Side-chain replacements in a minibinder against an HTH DtxR-type domain-containing protein

Target, a bacterial HTH DtxR-type domain-containing protein: MKERVSGALESYLEQIADLQQEHGAVRTSDLAERMGCKRSSVTNALQRLSEKGLINYQSYRPVTLTPDGEKTIAALSRYHRILADFLATILAFPEEFAQQEACRLEHRVSQCTIERMQVYLDFVGSGAKNTASEVNFSQFKKFLKSSTDKPA

Starting binder, 66 residues: NRPITEREEFRAFLKFKRELRKISAEYRRKARKVKDKGSPEYKAIVEEYRRKLRKAYRRYKAALAQ

Modelled complex:
């Protein structure tokens, strides 16, 4: 099973991808501002990402993602979707809360945990396609209400 | 209508995260100026923040559904 890069390095990859999409070029000064840190911290992170083959980091050239870097950070959106879907569908959180919690979790949860969440989502199916799965969700929502509506 | 590709999902995700950053920065700027976190002014700031988050989420979800 492929090991994720650290959450800090993933955050750099995310900002590199975003700046590249938004501006076409990635400067270390923009990263320092985005990350709220010193240029030396940015340089250290970029060196580590380059050593992992995830970015092209060369003097006098813009920072760019390698194909491996693009693949690595593209998975983040899938992890976010799985986390948000699990929180909203299985745990019955409001959608906006589930999205916010997914943002907090997406860099930190192990890949095997996220993959298991997807397997469970597949098991229970879409709400429109599996009547037994819909009954289970409905039963949980009723149970959740009875658990939270009890008088003090 | 075909399933959204991983590349298309990632682009929609980045746009969503960009919107969240802007919404969060605005919230922090406004909240910083209010010392009483129980005041009606602070509560209004929180409600605006939540409303903007809901709108950003709806746009993101719509992009995923295509």
């Amino acid at each position: 099973m492929k090991e994720r890069v650290s959450g800090a390095l993933e955050s750099y990859l995310e900002q590199i991808a975003d700046l590249q999409q938004e501006h076409g070029a990635v400067r270390t000064s923009d990263l320092a501002e985005r990350m709220g840190c010193k240029r030396s911290s940015v340089t250290n992170a970029l060196q580590r990402l380059s050593e992992k083959g995830l970015i092209n980091y060369q003097s006098y050239r813009p920072v760019t993602l390698t194909p491996d870097g693009e693949k690595t950070i593209a998975a983040l959106s899938r992890y976010h979707r799985i986390l948000a879907d699990f929180l909203a569908t299985i745990l019955a959180f409001p959608e906006e809360f589930a999205q916010q919690e997914a943002c907090r979790l997406e860099h930190r949860v192990s890949q095997c945990t996220i993959e298991r969440m997807q397997v469970y989502l597949d098991f229970v199916g879409s709400g429109a396609k599996n009547t037994a799965s819909e009954v289970n969700f409905s039963q949980f929502k009723k149970f959740l209400k009875s658990s939270t509506d009890k008088p003090a | 209508n075909r399933p959204i590709t991983e590349r298309e999902e990632f682009r929609a995700f980045l746009k969503f995260k960009r919107e969240l950053r802007k919404i969060s920065a605005e919230y922090r700027r406004k909240a910083r100026k209010v010392k009483d976190k129980g005041s009606p002014e602070y509560k209004a700031i929180v409600e605006e923040y939540r409303r903007k988050l809901r709108k950003a989420y709806r746009r993101y979800k719509a992009a995923l559904a295509q």

The site is largely helical. Binder helix 1 runs past the target's acidic E14, D18, E22 and E106 and along its stretch from I73 to R81, while binder helix 2 meets target E95 to Q100. All structures and binding outcomes here are computed, not measured. Each step makes replacements in the parent sequence, meaning the best design so far.

Q: Binder L14 rests on target A17, D18 and Q21, and binder F16 on target Q99. Binder K17 forms salt bridges with target E14 and E106 and touches C103. Does L14F/F16Q/K17Y undermine what the parent sequence does well?

A: Yes, predicted binding is far worse. No reliable pose emerges, so the new contacts are unknown. Removing a positive charge between glutamates is a plausible cause, though the other replacements could also be responsible.

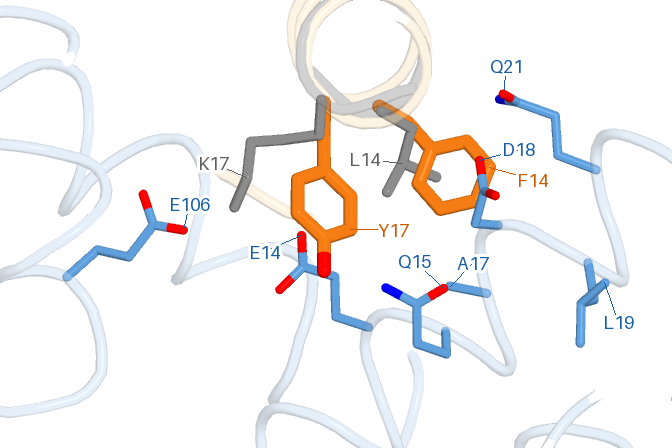
K17Y and L14F, laid onto the parent's pose near target E14, D18 and E106, with old side chains gray, new ones orange and target residues blue. The close-ups each come from a single predicted structure, whose polar contacts are dashed; a bond that most other predictions lack is treated as absent in the text.

Q: Binder F10 lies against target A17, I73 and A74, and binder R11 grazes target Q21. What does F10M/R11K do to the interaction?

A: It is predicted to tighten it, and both replacements enter the parent sequence. M10 settles on target E70 and I73, while K11 contacts target Q21 and makes a backbone hydrogen bond with it. Binder E9 and S24 gain hydrogen bonds to target S77 and Q100, respectively. Flexible methionine may seat the helix better, but neither replacement is tested alone.

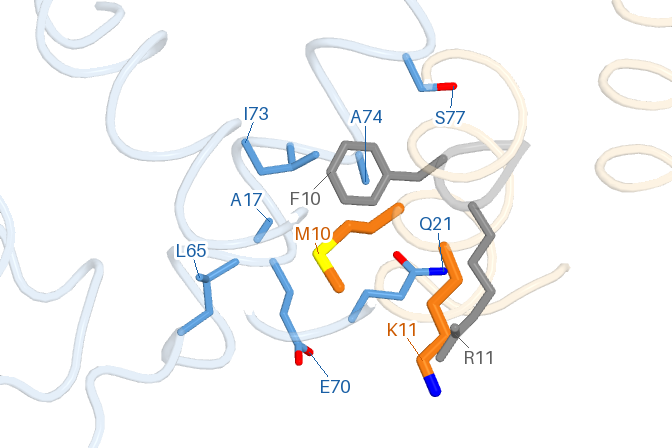
F10M/R11K with target Q21, E70 and I73.

Q: Binder K11 engages target Q21, and binder L14 covers target A17, D18 and Q21. Does K11N/L14Y leave affinity intact?

A: No, predicted affinity drops sharply. The binder shifts, N11 finds no lasting partner, and Y14 lands on target S77. An aromatic ring may be too bulky at position 14, which would also fit the first step.

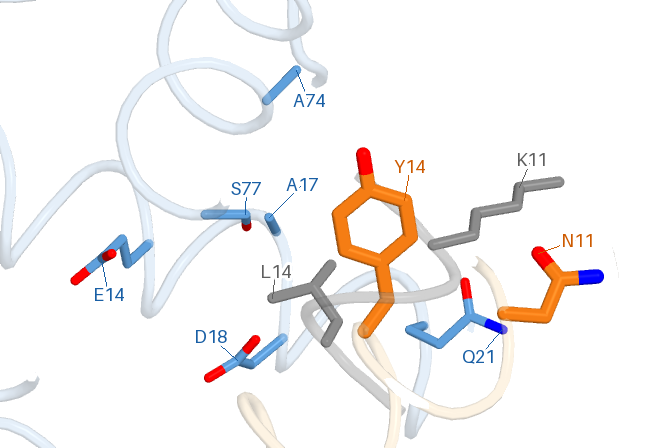
K11N/L14Y with target A17, Q21 and S77.

Q: Binder K11 meets target Q21. Binder Y49 touches target E96 and hydrogen-bonds to Q100, while binder Y57 touches target Q99 and hydrogen-bonds to D85. What does K11L/Y49T/Y57N do to binding?

A: It weakens predicted binding. L11 stays on target Q21 without the hydrogen bond, T49 loses steady contact, and N57 only brushes target E95 and Q99. The shorter helix 2 side chains probably cover too little surface.

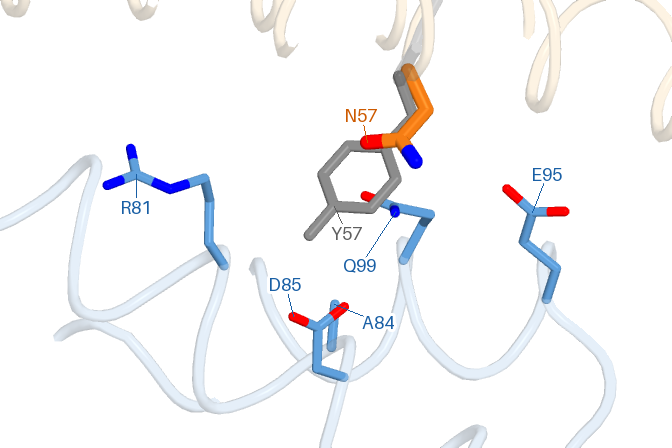
Y57N with target D85, E95 and Q99.

Q: Binder Y60 hydrogen-bonds to target S77 and R81 and leans on that arginine. With Y60W, would the complex be more or less stable?

A: More stable, by prediction, and W60 joins the parent sequence. It lies against target S77, H80 and R81. Its broader ring seems to more than repay the lost hydrogen bonds.

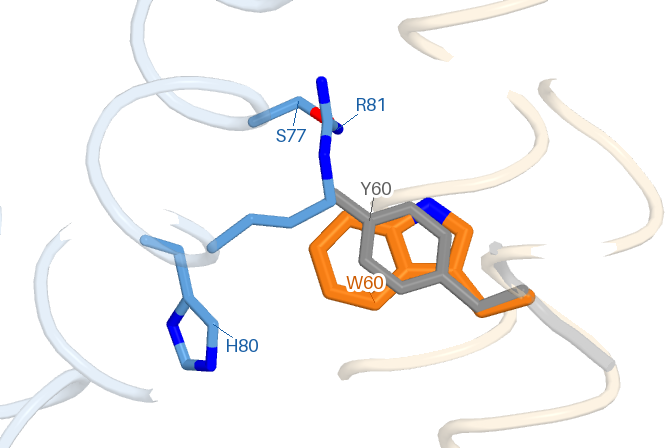
Y60W with target S77, H80 and R81.

Q: Binder R18 lies along target D18 and E22, forming a salt bridge with D18. What's the verdict on R18V?

A: Unfavorable, with much weaker computed binding. V18 still touches target D18, but the pose moves and binder E6 and R7 lose contacts around target E70 to A74. The long, charged arginine likely anchors the helix.

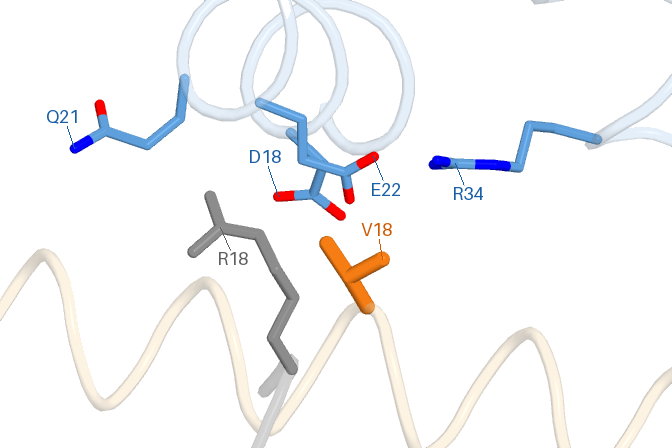
R18V with target D18 and E22.

Q: Binder F13 sits among target I73, L76, S77 and H80. Binder K15 skims target Q21, and binder R50 pairs with target E96. Does F13H/K15T/R50F undercut the parent sequence?

A: Yes, severely, in the prediction. H13 touches target L76 and S77 and hydrogen-bonds to E14. T15 has no stable contact, and F50 meets target E96 without a salt bridge. Poorer nonpolar packing and lost charge pairing may both contribute.

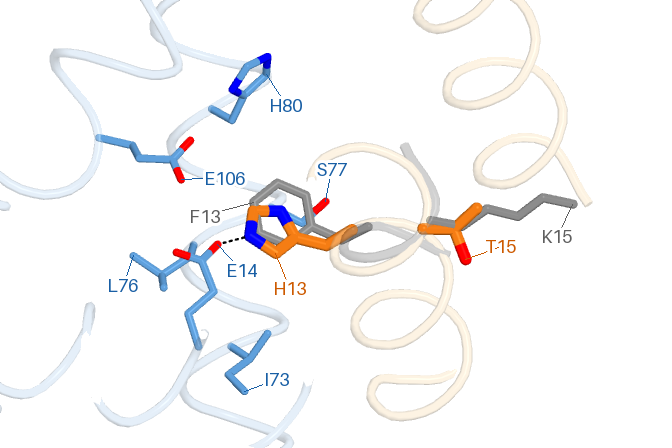
F13H and K15T with target E14, L76 and S77.

Q: Binder E9 touches target A74, hydrogen-bonds to S77 and forms a salt bridge with R81, which binder L64 also contacts. How does E9R/L64Q affect the interaction?

A: It greatly loosens the modelled interaction. The binder changes position, and neither new residue holds on to the target. A positive charge facing target R81 is a likely problem, although losing the leucine may matter too.

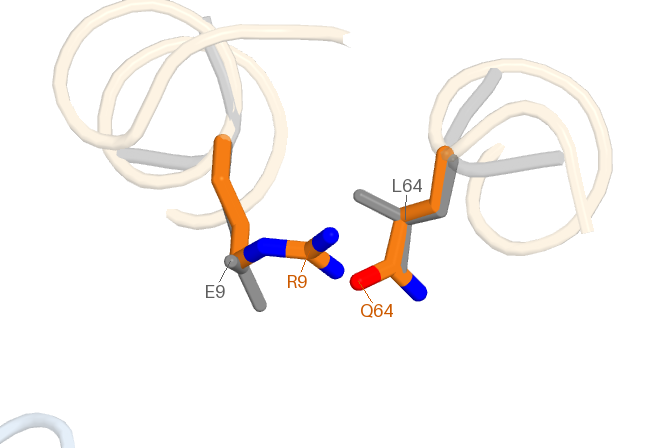
E9R/L64Q, with the old binder laid onto the new pose.

Q: Binder E9 pairs with target R81, binder F13 contacts target I73, L76, S77 and H80, and binder R18 pairs with target D18. Does E9D/F13Y/R18K preserve affinity?

A: No, expected affinity falls. D9 keeps the bonds to target S77 and R81, and Y13 adds hydrogen bonds to target E14 and E106. K18 pairs with target E22 instead of D18. Even with charges conserved, shorter side chains may fit less well.

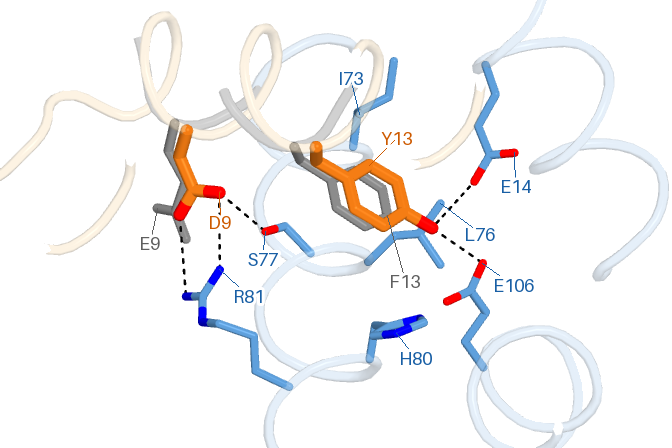
F13Y and E9D with target E14, S77, R81 and E106.

Q: Binder R18 spans target D18 and E22. What does R18H do to binding?

A: It weakens computed binding. H18 touches target E22 but loses D18. Histidine is shorter and mostly neutral, so, as with valine, the missing salt bridge is the likely cost.

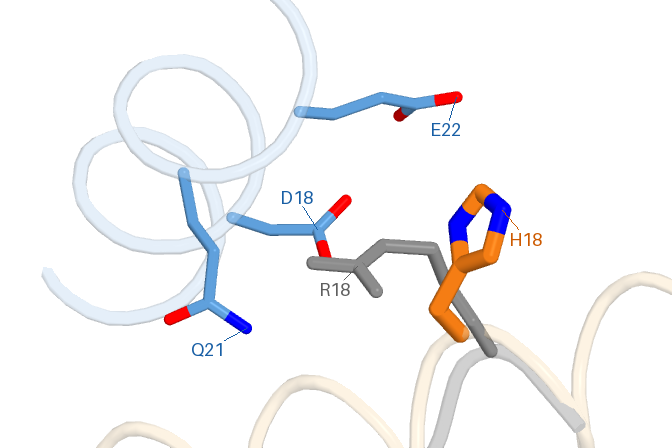
R18H with target D18, Q21 and E22.

Q: Binder F16 touches target H80 and Q99, and binder L20 only just reaches target Q99, Q100 and C103. Binder Y57 contacts target Q99 and hydrogen-bonds to D85. Would F16Y/L20M/Y57L make the complex more or less stable?

A: The modelled complex is more stable, and all three pass into the parent sequence. Y16 hydrogen-bonds to target Q99, M20 nestles against target Q99, Q100 and C103, and L57 meets target E95 and Q99. A closer fit around that glutamine may explain the gain, which belongs to the set as a whole.

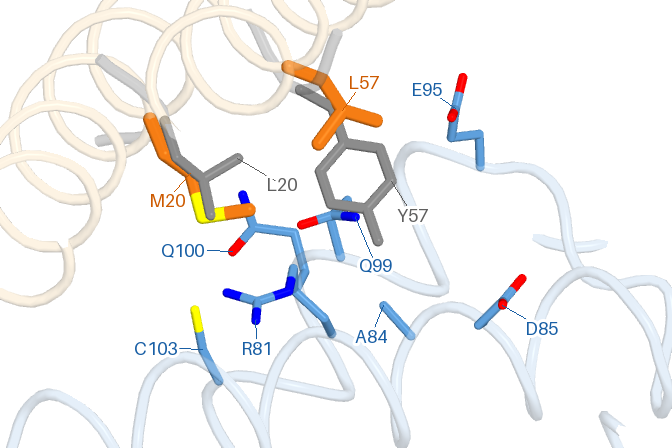
Y57L and L20M with target E95, Q99, Q100 and C103.

Q: Binder F13 now rests on target L76, S77 and H80, and binder W60 on target H80 and R81. What's the verdict on F13H/W60N?

A: Strongly unfavorable for predicted binding. H13 keeps those neighbors and adds a hydrogen bond to target E106, but N60 makes no lasting contact. Stripping large nonpolar rings from around target H80 probably outweighs the new bond.

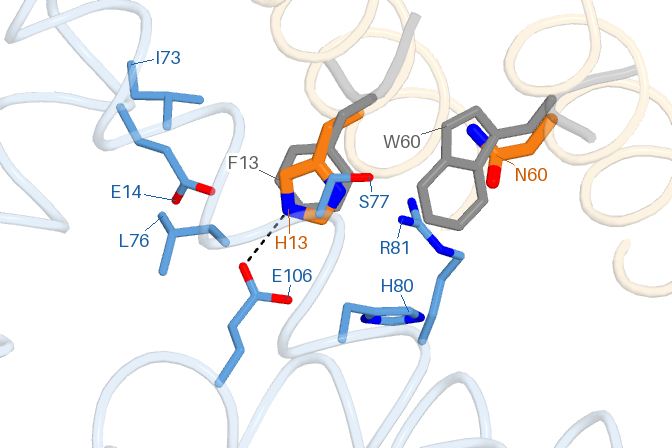
F13H/W60N with target H80, R81 and E106.

Q: Binder F13 covers target L76, S77 and H80. Binder R21 pairs with target D18 near the similarly positive target R34, and binder R50 pairs with target E96. Does F13N/R21Q/R50S undermine the parent sequence?

A: Yes, computed binding is far poorer. The binder cannot be placed with confidence, so no contacts explain the result. Losing a ring and salt bridges together may leave too little to orient it.

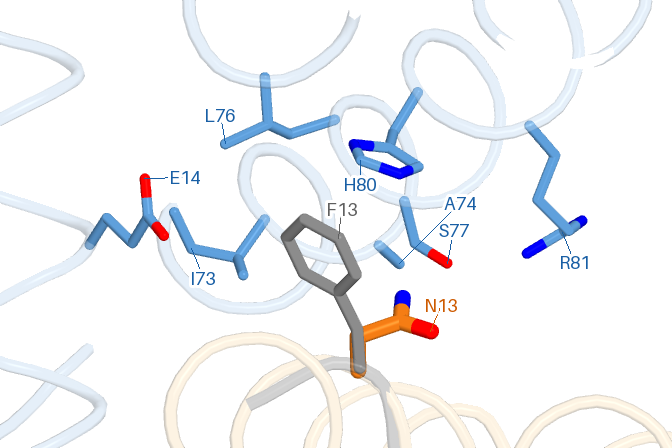
F13N, laid onto the parent's pose near target L76, S77 and H80.

Q: Binder L53 sits against target E96 and Q99. What does L53H do to the interaction?

A: It is predicted to loosen it. H53 retains only target E96, and binder M20 comes away from target Q99 and C103. Leucine appears to support neighboring packing in a way the more polar histidine does not.

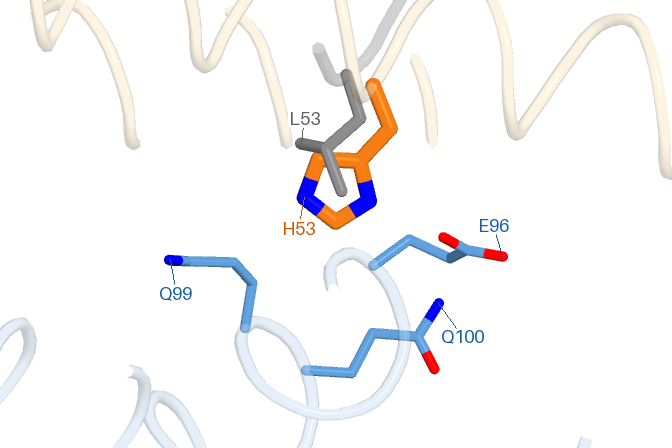
L53H with target E96, Q99 and Q100.

Q: Binder L64 leans on target R81. Does L64I leave affinity intact?

A: Yes, predicted affinity is about the same. I64 also touches target R81, suggesting that either aliphatic shape serves. With no clear gain, the parent sequence keeps leucine.

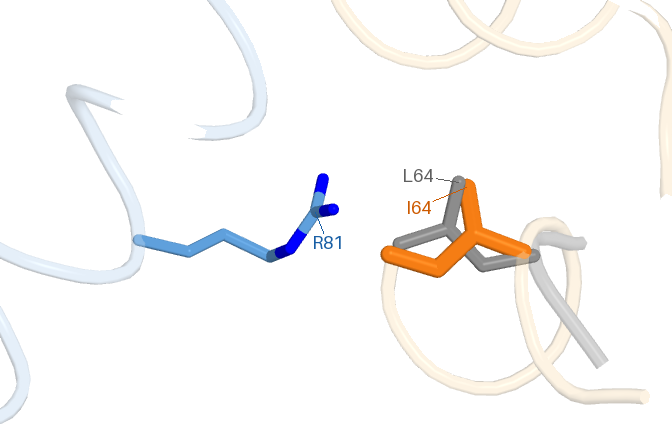
L64I with target R81.

Q: Binder E9 now pairs with target R78 and R81, binder M10 touches target E70 and I73, and binder F13 meets target L76, S77 and H80. What does E9D/M10W/F13H do to binding?

A: It greatly weakens modelled binding. In a shifted pose, D9 disengages, W10 lies on target A17, D18 and I73, and H13 hydrogen-bonds to target H80 and Q99. Bulky tryptophan may displace a helix that the other replacements hold less firmly.

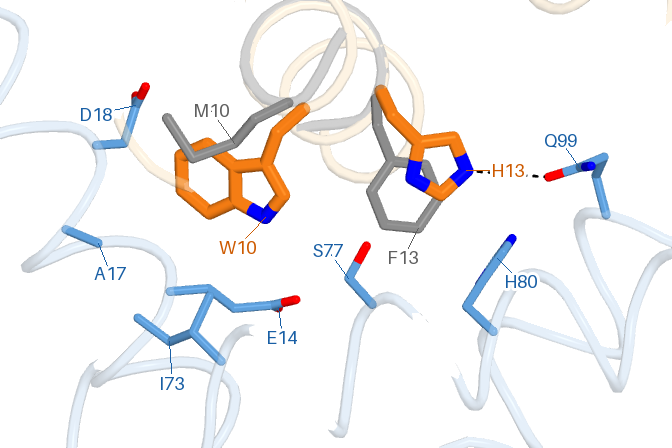
M10W and F13H near target A17, I73 and H80, with the old binder laid onto the new pose.

Q: Binder R21 pairs with target D18, binder W60 covers target H80 and R81, and binder L64 also touches that arginine. With R21Y/W60S/L64Y, would the complex be more or less stable?

A: It is expected to be much less stable. Y64 hydrogen-bonds to target S77 and R81, but Y21 and S60 have no steady partners. The new bonds apparently cannot make up for the lost ring and salt bridge.

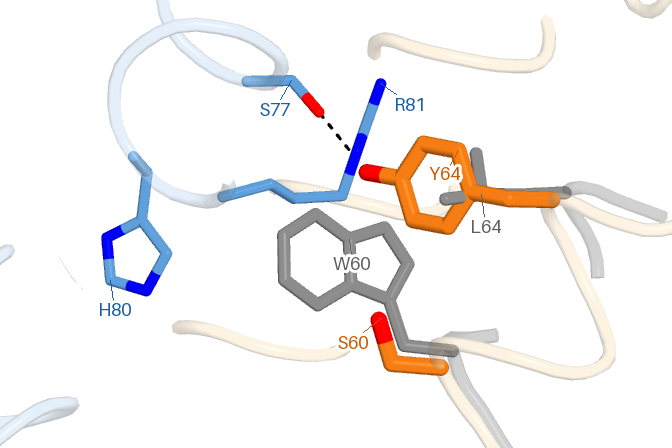
L64Y and W60S with target S77, H80 and R81.

The best design overall carries F10M/R11K/F16Y/L20M/Y57L/Y60W. Its interface is modelled with confidence, and its predicted binding is far better than that of the starting binder.

Final sequence: NRPITEREEMKAFLKYKREMRKISAEYRRKARKVKDKGSPEYKAIVEEYRRKLRKALRRWKAALAQ

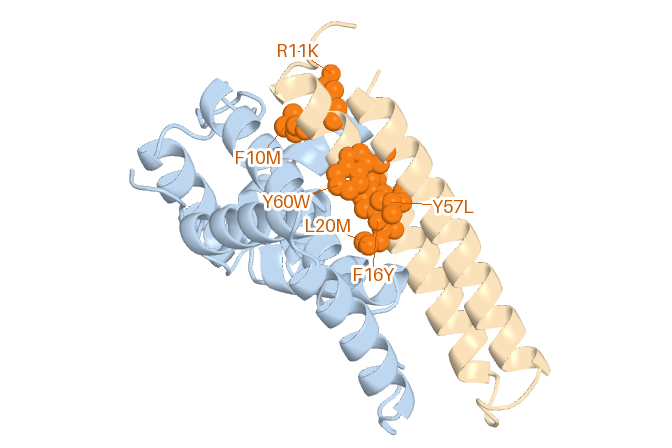
The final complex, with the target pale blue, the binder pale orange and side chains that differ from the start as orange spheres.

The predictions favor a binder that matches the target's charges. Binder K17, R18 and R21 face the acidic patch of target E14, D18, E22 and E106, binder E9 faces target R78 and R81, and binder R50 faces target E96. The evidence is clearest for arginine at position 18, where valine and histidine each lose ground on their own.

Between the charges, they favor close packing: phenylalanine at binder position 13 and tryptophan at 60 around target H80, leucine at 14 and 53, and leucine or isoleucine at 64. Single replacements support binder W60 and L53, whereas M10 with K11, and Y16 with M20 and L57, are supported only as groups.

The designs to avoid have aromatic rings at binder position 14, more polar residues at 13, small polar ones at 60 or a reversed charge at 9, although each of these appears only alongside other replacements. On this surface, extra hydrogen bonds do not rescue predicted binding when packing or charge pairing is given up.